Side-chain swaps in a minibinder against a bacterial SCP2 domain

A small helical binder that settles on a protein surface must displace water from it, and must repay every polar group it buries with a new partner. On this target, a bacterial SCP2 domain-containing protein, the site spans strands, loops and a short stretch of helix, and it mixes apolar, polar and charged groups. The chemical problem is to match all of these in both shape and polarity. Every structure and outcome below is a computed prediction, and none has been tested by experiment.

The target sequence is: MAQMNSIPEEISQFLTQHSGHLDTIPQIINLAFSGERKPEAWHVRIPGKQIVRGFNKAAPVTVMLPHKTWKKLLKKDDNAMWRKALADGQIHIHGDKTATAAFAALFDKNGVAAAAS

The starting binder, of 65 residues, is: MEKTVEIAGIKMTKKQRKNFKEMYEALREWLEEEPDLSEALLELMKRYKKIYDAIKEYDKKEGLQ

Predicted starting complex, target first:
């Protein structure tokens, strides 16, 4: 599998990697991916895993990161790498304080390994 | 261990300053094309602009660009 996944496929992969903990985060999340030109914004509704292009004003949390960082983190599938990217300032989580803390806490859990077992 | 400097009340490494600038510039461009975004996001952008401007001033003063 050498092809590039679409952003919706990448978001679906993220949700699968954390499927055991999706009930701990807000039901609507904005994801903004930056690149060399324009960021692309998507939002996700967690029950049902609806992945929709565009920013959702009702979402209590927006997560912003470079698209290349997003892809690297998905490939590694390792919460320590997510935590490092947060600490390095590559990932920015904004919105309601409780919602942002809940999203960031996803990377302190038994993420994909717990979901896969 | 990377050096930190205090920017607008926040301790930031060189990598963190670079990443913040890139994120803000990308988000600013996005908002120029989508002016109807929520008031909450616009308010966030005001806070981010303060940090961004302080980083730019620090980098200019230090010749880091």
């Amino acid at each position: 599998m050498a092809q590039m996944n679409s952003i919706p496929e990448e978001i679906s992969q993220f949700l699968t990697q954390h499927s055991g903990h999706l009930d701990t985060i807000p039901q609507i999340i904005n994801l903004a991916f930056s690149g060399e030109r324009k960021p692309e914004a998507w939002h996700v509704r967690i029950p049902g895993k609806q992945i929709v292009r565009g920013f959702n004003k009702a979402a209590p949390v927006t997560v912003m990161l470079p698209h290349k960082t997003w892809k690297k983190l998905l490939k590694k599938d390792d919460n320590a790498m997510w935590r490092k990217a947060l600490a390095d300032g590559q990932i920015h989580i904004h919105g309601d304080k409780t919602a942002t803390a809940a999203f960031a806490a996803l990377f302190d859990k038994n993420g994909v390994a717990a979901a896969a077992s | 261990m990377e050096k930190t400097v205090e920017i607008a009340g926040i301790k930031m490494t060189k990598k963190q300053r670079k990443n913040f600038k890139e994120m803000y510039e990308a988000l600013r461009e996005w908002l120029e094309e989508e002016p109807d975004l929520s008031e909450a996001l616009l308010e966030l952008m005001k806070r981010y602009k303060k940090i961004y401007d302080a980083i730019k001033e620090y980098d200019k003063k230090e010749g880091l660009q």

This design has no reliably predicted position on the target. Each trial makes one or more swaps in the binder and compares the variant with the parent, meaning the best design up to that point.

Trial 1. When N19H+Y48L is modelled, the complex with the target is destabilized. The binder exchanges an amide for an imidazole in its first helix, and a phenol for an aliphatic side chain in its second. Neither parent nor variant docks convincingly, so no contact accounts for the decline. Both swaps are dropped.

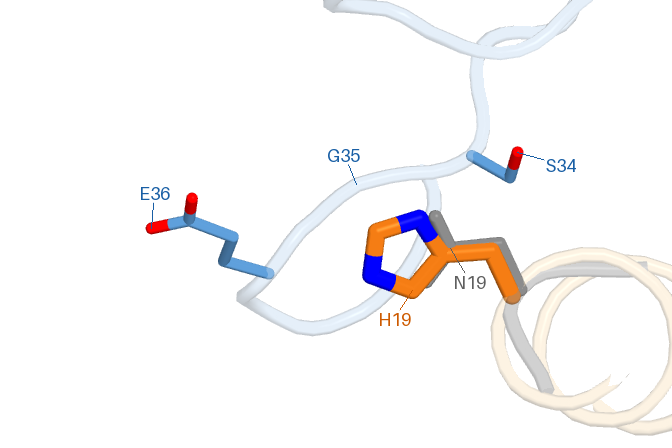
N19H near target Ser34, Gly35 and Glu36, with the old binder laid onto the new pose; in the close-ups the old side chain is gray, the new one orange and the target blue. Only one of the repeated predictions is pictured each time, with dashes for its possible hydrogen bonds; a bond that most other predictions lack is treated as absent in the text.

Trial 2. The K15Y+M23L variant is predicted to bind the target worse. Within the first helix, a charge gives way to an aromatic ring and a flexible thioether to a branched chain. The added apolar character yields no dependable binding mode, the effects of the two swaps cannot be separated, and the parent stays.

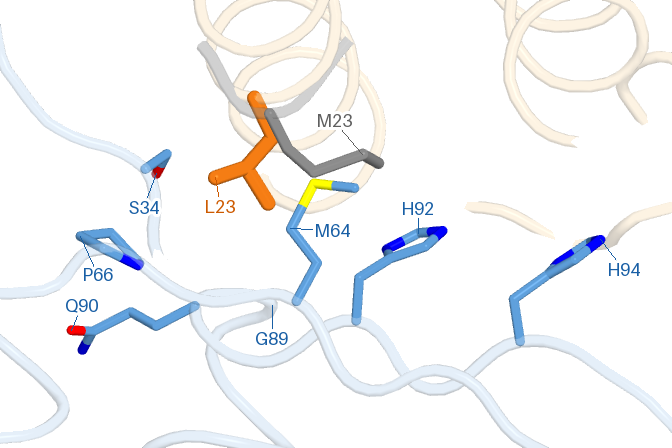
M23L with target Ser34, Met64, Pro66, Gln90, His92 and His94.

Trial 3. Q16S appears to impair predicted binding. Serine keeps this first-helix position polar, but has less reach than glutamine and generally favors helices less. With the binder's placement uncertain before and after, the cause remains open. Gln16 is retained.

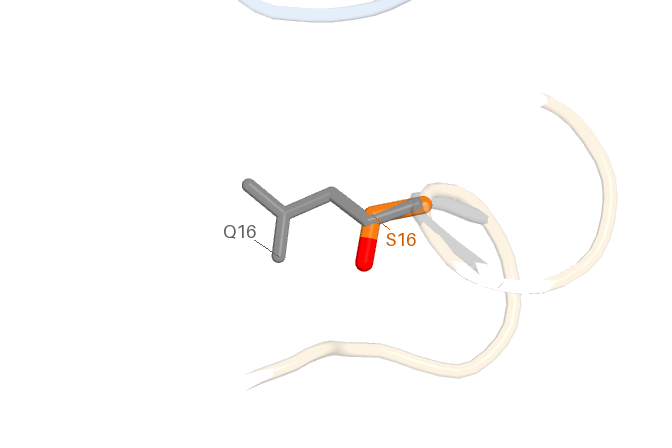
Q16S, with the old binder laid onto the new pose and no target residue close enough to be drawn.

Trial 4. With M23Q+D36Y, the binder's modelled hold on the target is looser. A first-helix methionine becomes polar, while the loop between the helices trades a negative charge for a ring. There is still no trustworthy interface from which to read a reason, and neither swap is kept.

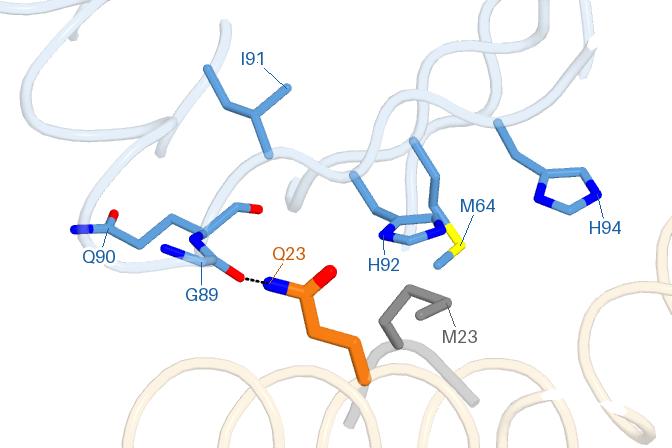
M23Q with target Met64, Gly89, Gln90, Ile91, His92 and His94.

Trial 5. Predicted binding after K15N+L37V moves downward relative to the parent. Binder position 15 becomes short and neutral but stays polar, and loop position 37 becomes smaller and branched close to the backbone. The variant finds no settled place on the target, so the pair is set aside with neither member individually at fault.

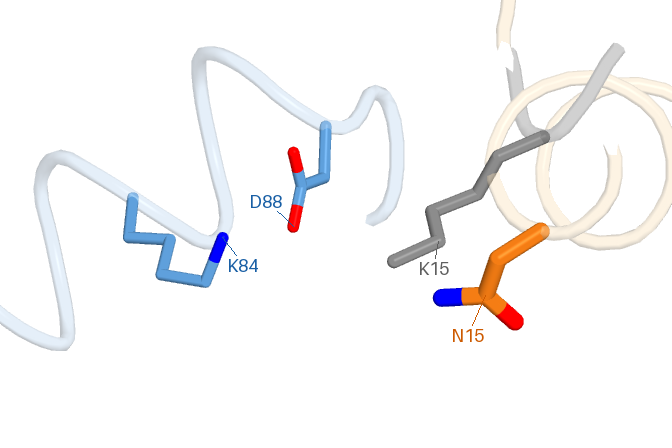
K15N beside target Lys84 and Asp88.

Trial 6. Carrying L27R, the binder is expected to attach less firmly. A long cation replaces an apolar side chain in the first helix. This could be costly if the position needs to be buried, but the docking is too uncertain to show it. Leu27 remains.

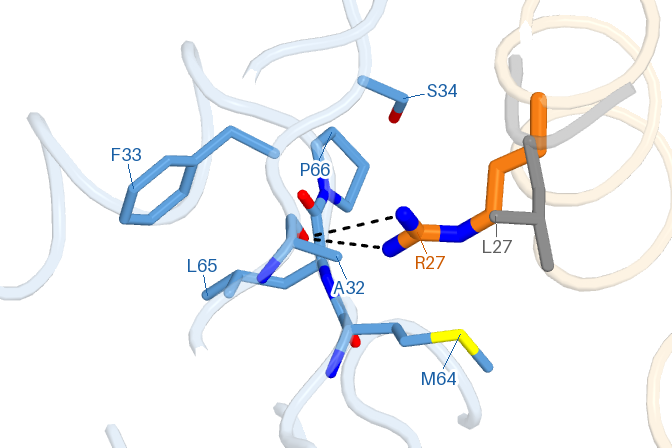
L27R with target Ala32, Phe33, Ser34, Met64, Leu65 and Pro66, the old binder laid onto the new pose.

Trial 7. When K15R is modelled, the complex is essentially unaffected. Arginine preserves the positive charge and much of the shape of lysine, which is consistent with so little changing. The binder's position remains unresolved, and the starting design continues as the parent.

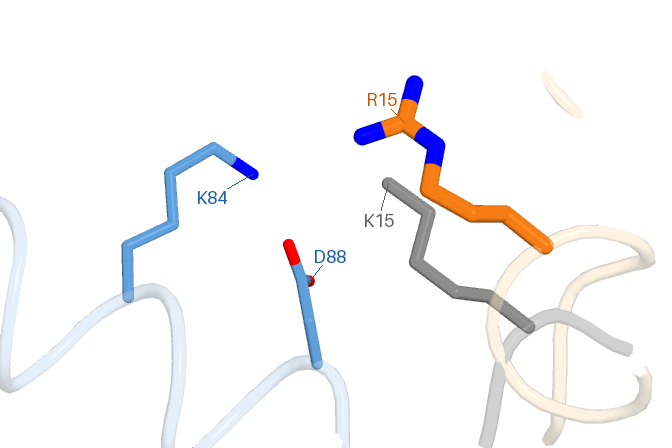
K15R beside target Lys84 and Asp88.

Trial 8. The K15I+L37Y variant is predicted to bind far better. A defined complex now emerges, with binder Ile15, in the first helix, lying against target Asp88, and binder Tyr37, in the loop, against target Phe55. An aromatic ring is a natural partner for phenylalanine, whereas isoleucine can offer aspartate only nonpolar contact. The two may together fix the binder's orientation, but neither is tested alone. This variant becomes the parent.

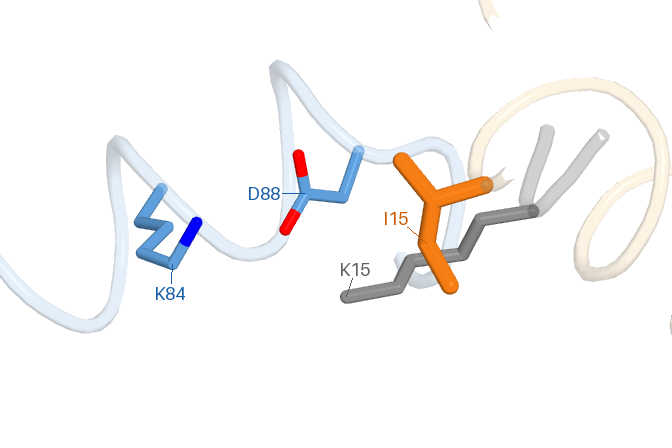
K15I beside target Lys84 and Asp88.

Trial 9. F20V+L44I appears to impair predicted binding. In the parent, binder Phe20 of the first helix rests on target His92, and binder Leu44 of the second on target His94. Val20 only grazes its histidine, while Ile44 keeps its contact. A new salt bridge from binder Glu39 to target Lys57 and new packing of binder Ala40 on target Phe55 do not compensate. Loss of the ring is a plausible cause, though the paired swaps leave this unproven. The parent is unchanged.

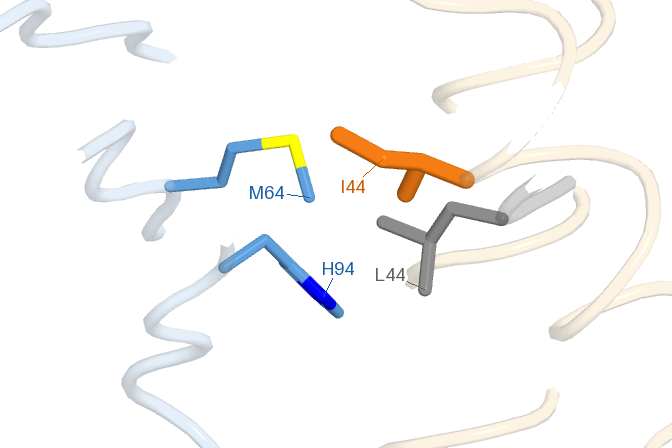
L44I with target Met64 and His94.

Trial 10. M23I makes the modelled hold on the target far looser. Binder Met23 reaches from the first helix to target Met64, Leu65 and His92, all on strands, and with isoleucine the defined complex is lost. Since both residues are apolar, shape is the likely issue: an unbranched, flexible chain may fit where a branched one cannot. The earlier leucine and glutamine variants agree with a preference for methionine, although each carries a second swap. Met23 stays.

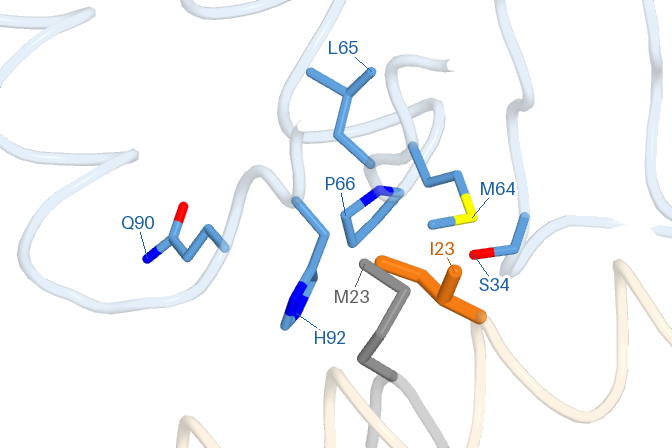
M23I with target Ser34, Met64, Leu65, Pro66, Gln90 and His92.

Trial 11. After L44R, predicted binding moves sharply downward. Binder Leu44 covers part of target His94, whereas the arginine variant can no longer be placed with confidence. A guanidinium group is expensive to remove from water and probably finds no compensating partner here. The swap is discarded.

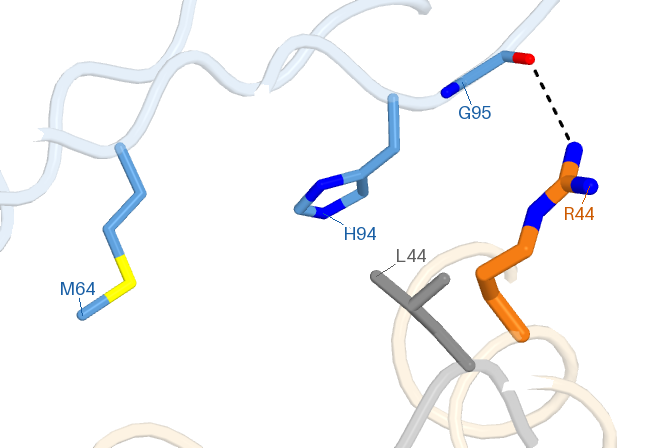
L44R with target Met64, His94 and Gly95.

Trial 12. Carrying L27A, the binder is expected to attach far less firmly. Binder Leu27 sits against target Met64, which alanine scarcely reaches. Binder Trp30 gains contact with that methionine, but this does not rescue the variant. Together with the earlier arginine swap, the result suggests that position 27 needs apolar bulk, whether for the interface or for the binder's own packing. Leucine is kept.

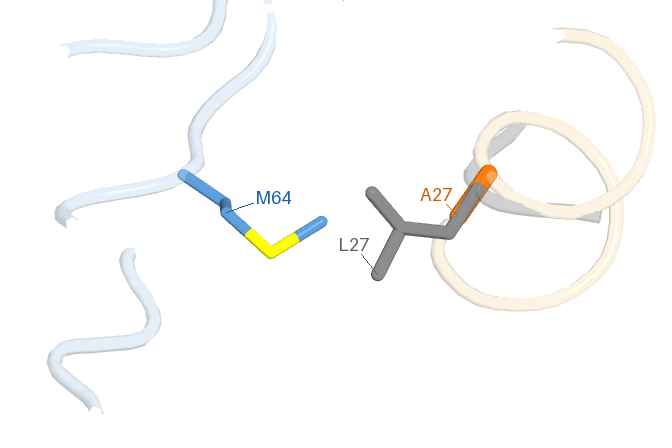
L27A beside target Met64.

Trial 13. When E33W is modelled, the complex is strongly destabilized. Binder Glu33, at the end of the first helix, lies against target Lys38, and with tryptophan no reliable docking remains. The swap removes a negative charge near a lysine and adds a large ring, and either change might be responsible. The parent stands.

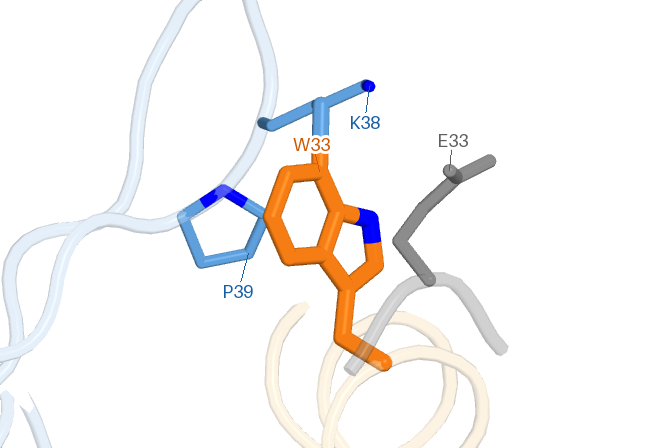
E33W with target Lys38 and Pro39.

Trial 14. The Y48V variant is predicted to bind far worse. From the second helix, binder Tyr48 both packs against target His92 and hydrogen bonds to it. Valine has neither the reach nor the hydroxyl, and the binder loses its defined placement. An imidazole seems to be well served by a partner that is both flat and polar, which leucine in trial 1 is not either. Tyr48 is retained.

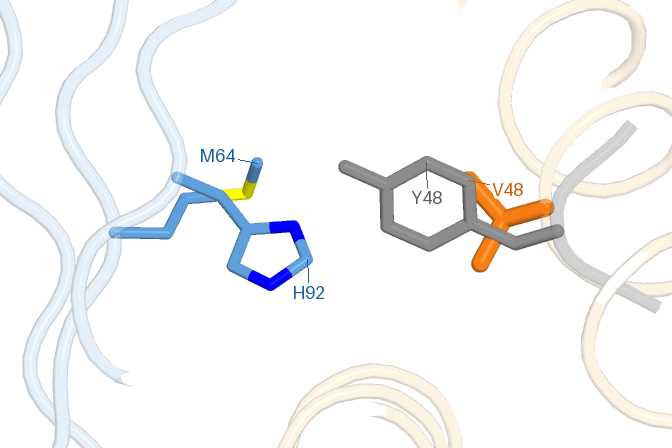
Y48V with target Met64 and His92, the variant laid onto the earlier design's pose.

Trial 15. A40S appears to improve predicted binding. Binder Ala40, early in the second helix, has no consistent contact with the target. Ser40 hydrogen bonds to target His94 through both its backbone and its side chain, and binder Ser38 comes to rest on target Phe55. The small hydroxyl probably satisfies the histidine without crowding its neighbors. This variant is the new parent.

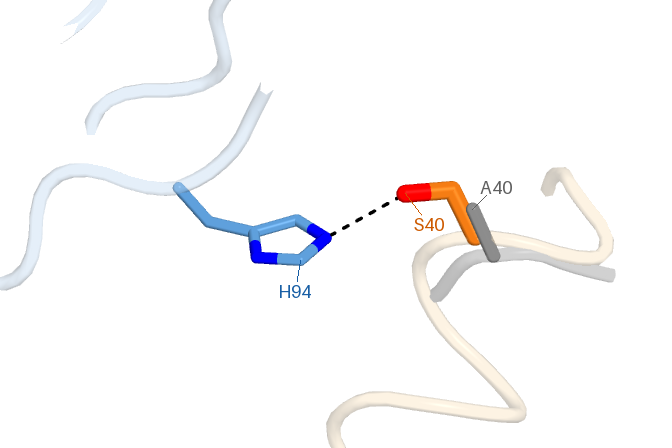
A40S beside target His94.

Trial 16. With S38T+L44W, the modelled hold is looser. In the binder's loop, Thr38 contacts target Lys57, where Ser38 contacts target Phe55. Binder Trp44 still meets target His94 and extends to target Thr62. That wider footprint brings no net benefit, though the cost could come from either swap. Neither is carried forward.

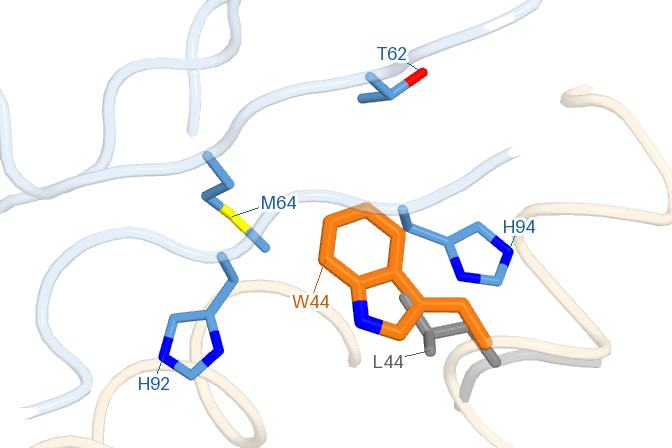
L44W with target Thr62, Met64, His92 and His94.

Trial 17. Predicted binding after E22K moves steeply downward. Binder Glu22, in the first helix, has no lasting contact with the target, yet reversing its charge leaves the complex undefined. The contacts do not explain this; altered electrostatics within the binder or between the proteins is one possibility. Glu22 stays.

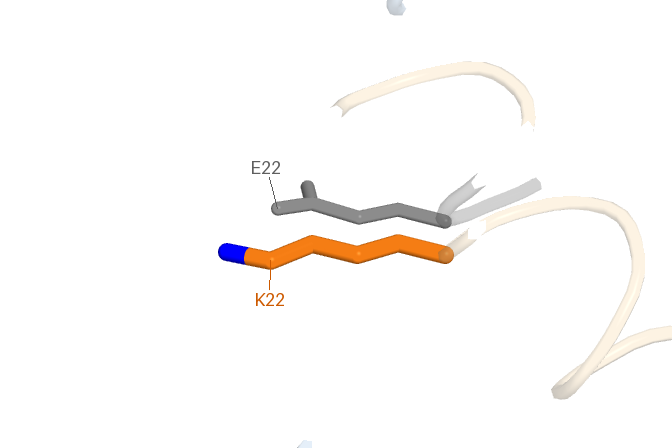
E22K, with no target residue close enough to be drawn.

Trial 18. Carrying Y37V, the binder is expected to attach far more firmly. Binder Val37 packs against target Phe55 just as tyrosine does, and the contact changes lie elsewhere. Binder Trp30 leaves target Ala41, settles on target Phe33 and hydrogen bonds to its backbone. Binder Glu29 meets target Pro39, while binder Ser38 releases target Phe55. The compact valine may let the first helix seat more closely. Valine is also present in trial 5, alongside Asn15 and Ala40, so its value probably depends on the rest of the binder. The variant becomes the parent.

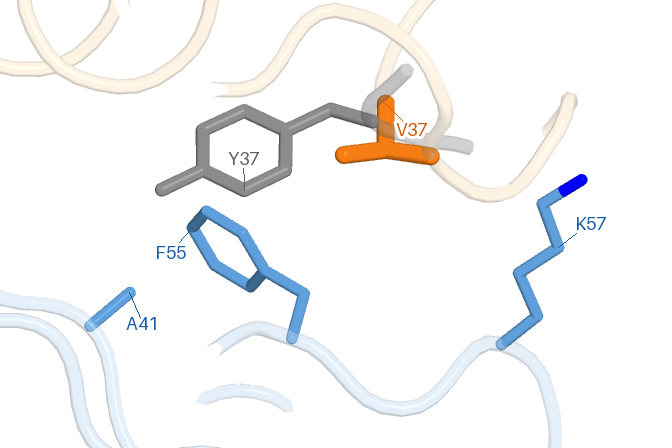
Y37V with target Ala41, Phe55 and Lys57.

Trial 19. When E33R is modelled, the complex is greatly destabilized. In this parent, binder Glu33 has no persistent target contact, and arginine merely brushes target Lys38 and Pro39. The adjoining loop suffers more: binder Glu34 loses its packing on target Gly54 and its hydrogen bond to the backbone of target Phe55, and binder Val37 leaves that phenylalanine. Arginine and tryptophan both remove the acid and add bulk near the target's lysine, which may explain why both fare poorly. The swap is rejected.

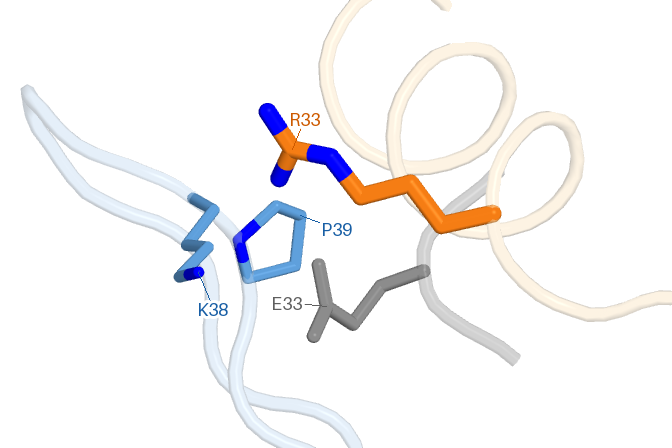
E33R with target Lys38 and Pro39.

The best design is that of trial 18, which differs from the start by K15I+L37V+A40S. It has a confidently modelled interface and is predicted to bind far better than the starting binder.

Its sequence is: MEKTVEIAGIKMTKIQRKNFKEMYEALREWLEEEPDVSESLLELMKRYKKIYDAIKEYDKKEGLQ

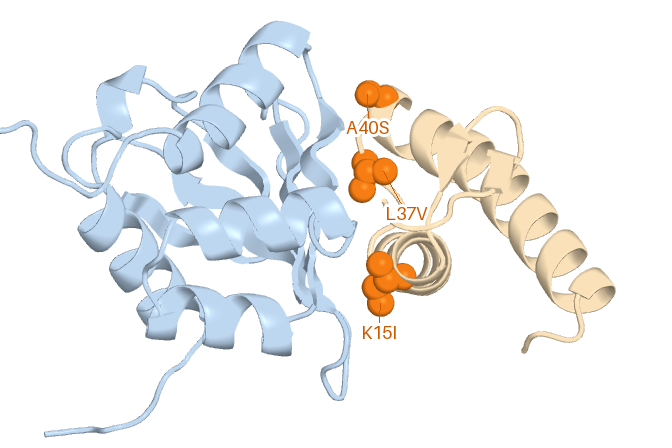
The whole final complex, with the target pale blue, the binder pale orange and the side chains that differ from the start as orange spheres.

The predictions favor a binder that covers the target's Met64, His92 and His94 with well-fitted apolar side chains and pairs the histidines with hydroxyls. On the binder, this means flexible Met23 against Met64 and His92, aromatic Phe20 and hydrogen-bonding Tyr48 at His92, medium-sized Leu44 across Met64 and His94, and small, polar Ser40 at His94. Binder Leu27 is also favored over alanine or arginine.

Around target Phe55, the predictions favor compact Val37 over tyrosine, accompanied by binder Leu41 and the broad ring of binder Trp30, which also spans target Ala32 to Ser34, Pro39 and Met64. Polar contacts complete the interface. Binder Trp30, Glu34, Gln16 and Asn19 hydrogen bond to the backbones of target Phe33, Phe55, Ala87 and Asp88, respectively, and binder Asp36 forms a salt bridge with target Lys57. Binder Ile15 is carried along, but it is not among the final contacts and its own contribution is unresolved.

The predictions disfavor shrinking binder positions 27 and 48, placing isoleucine at 23 or arginine at 44, and giving up the glutamates at 22 and 33 for basic residues or, at 33, for tryptophan. Those two acids appear to matter even where they make no steady contact with the target.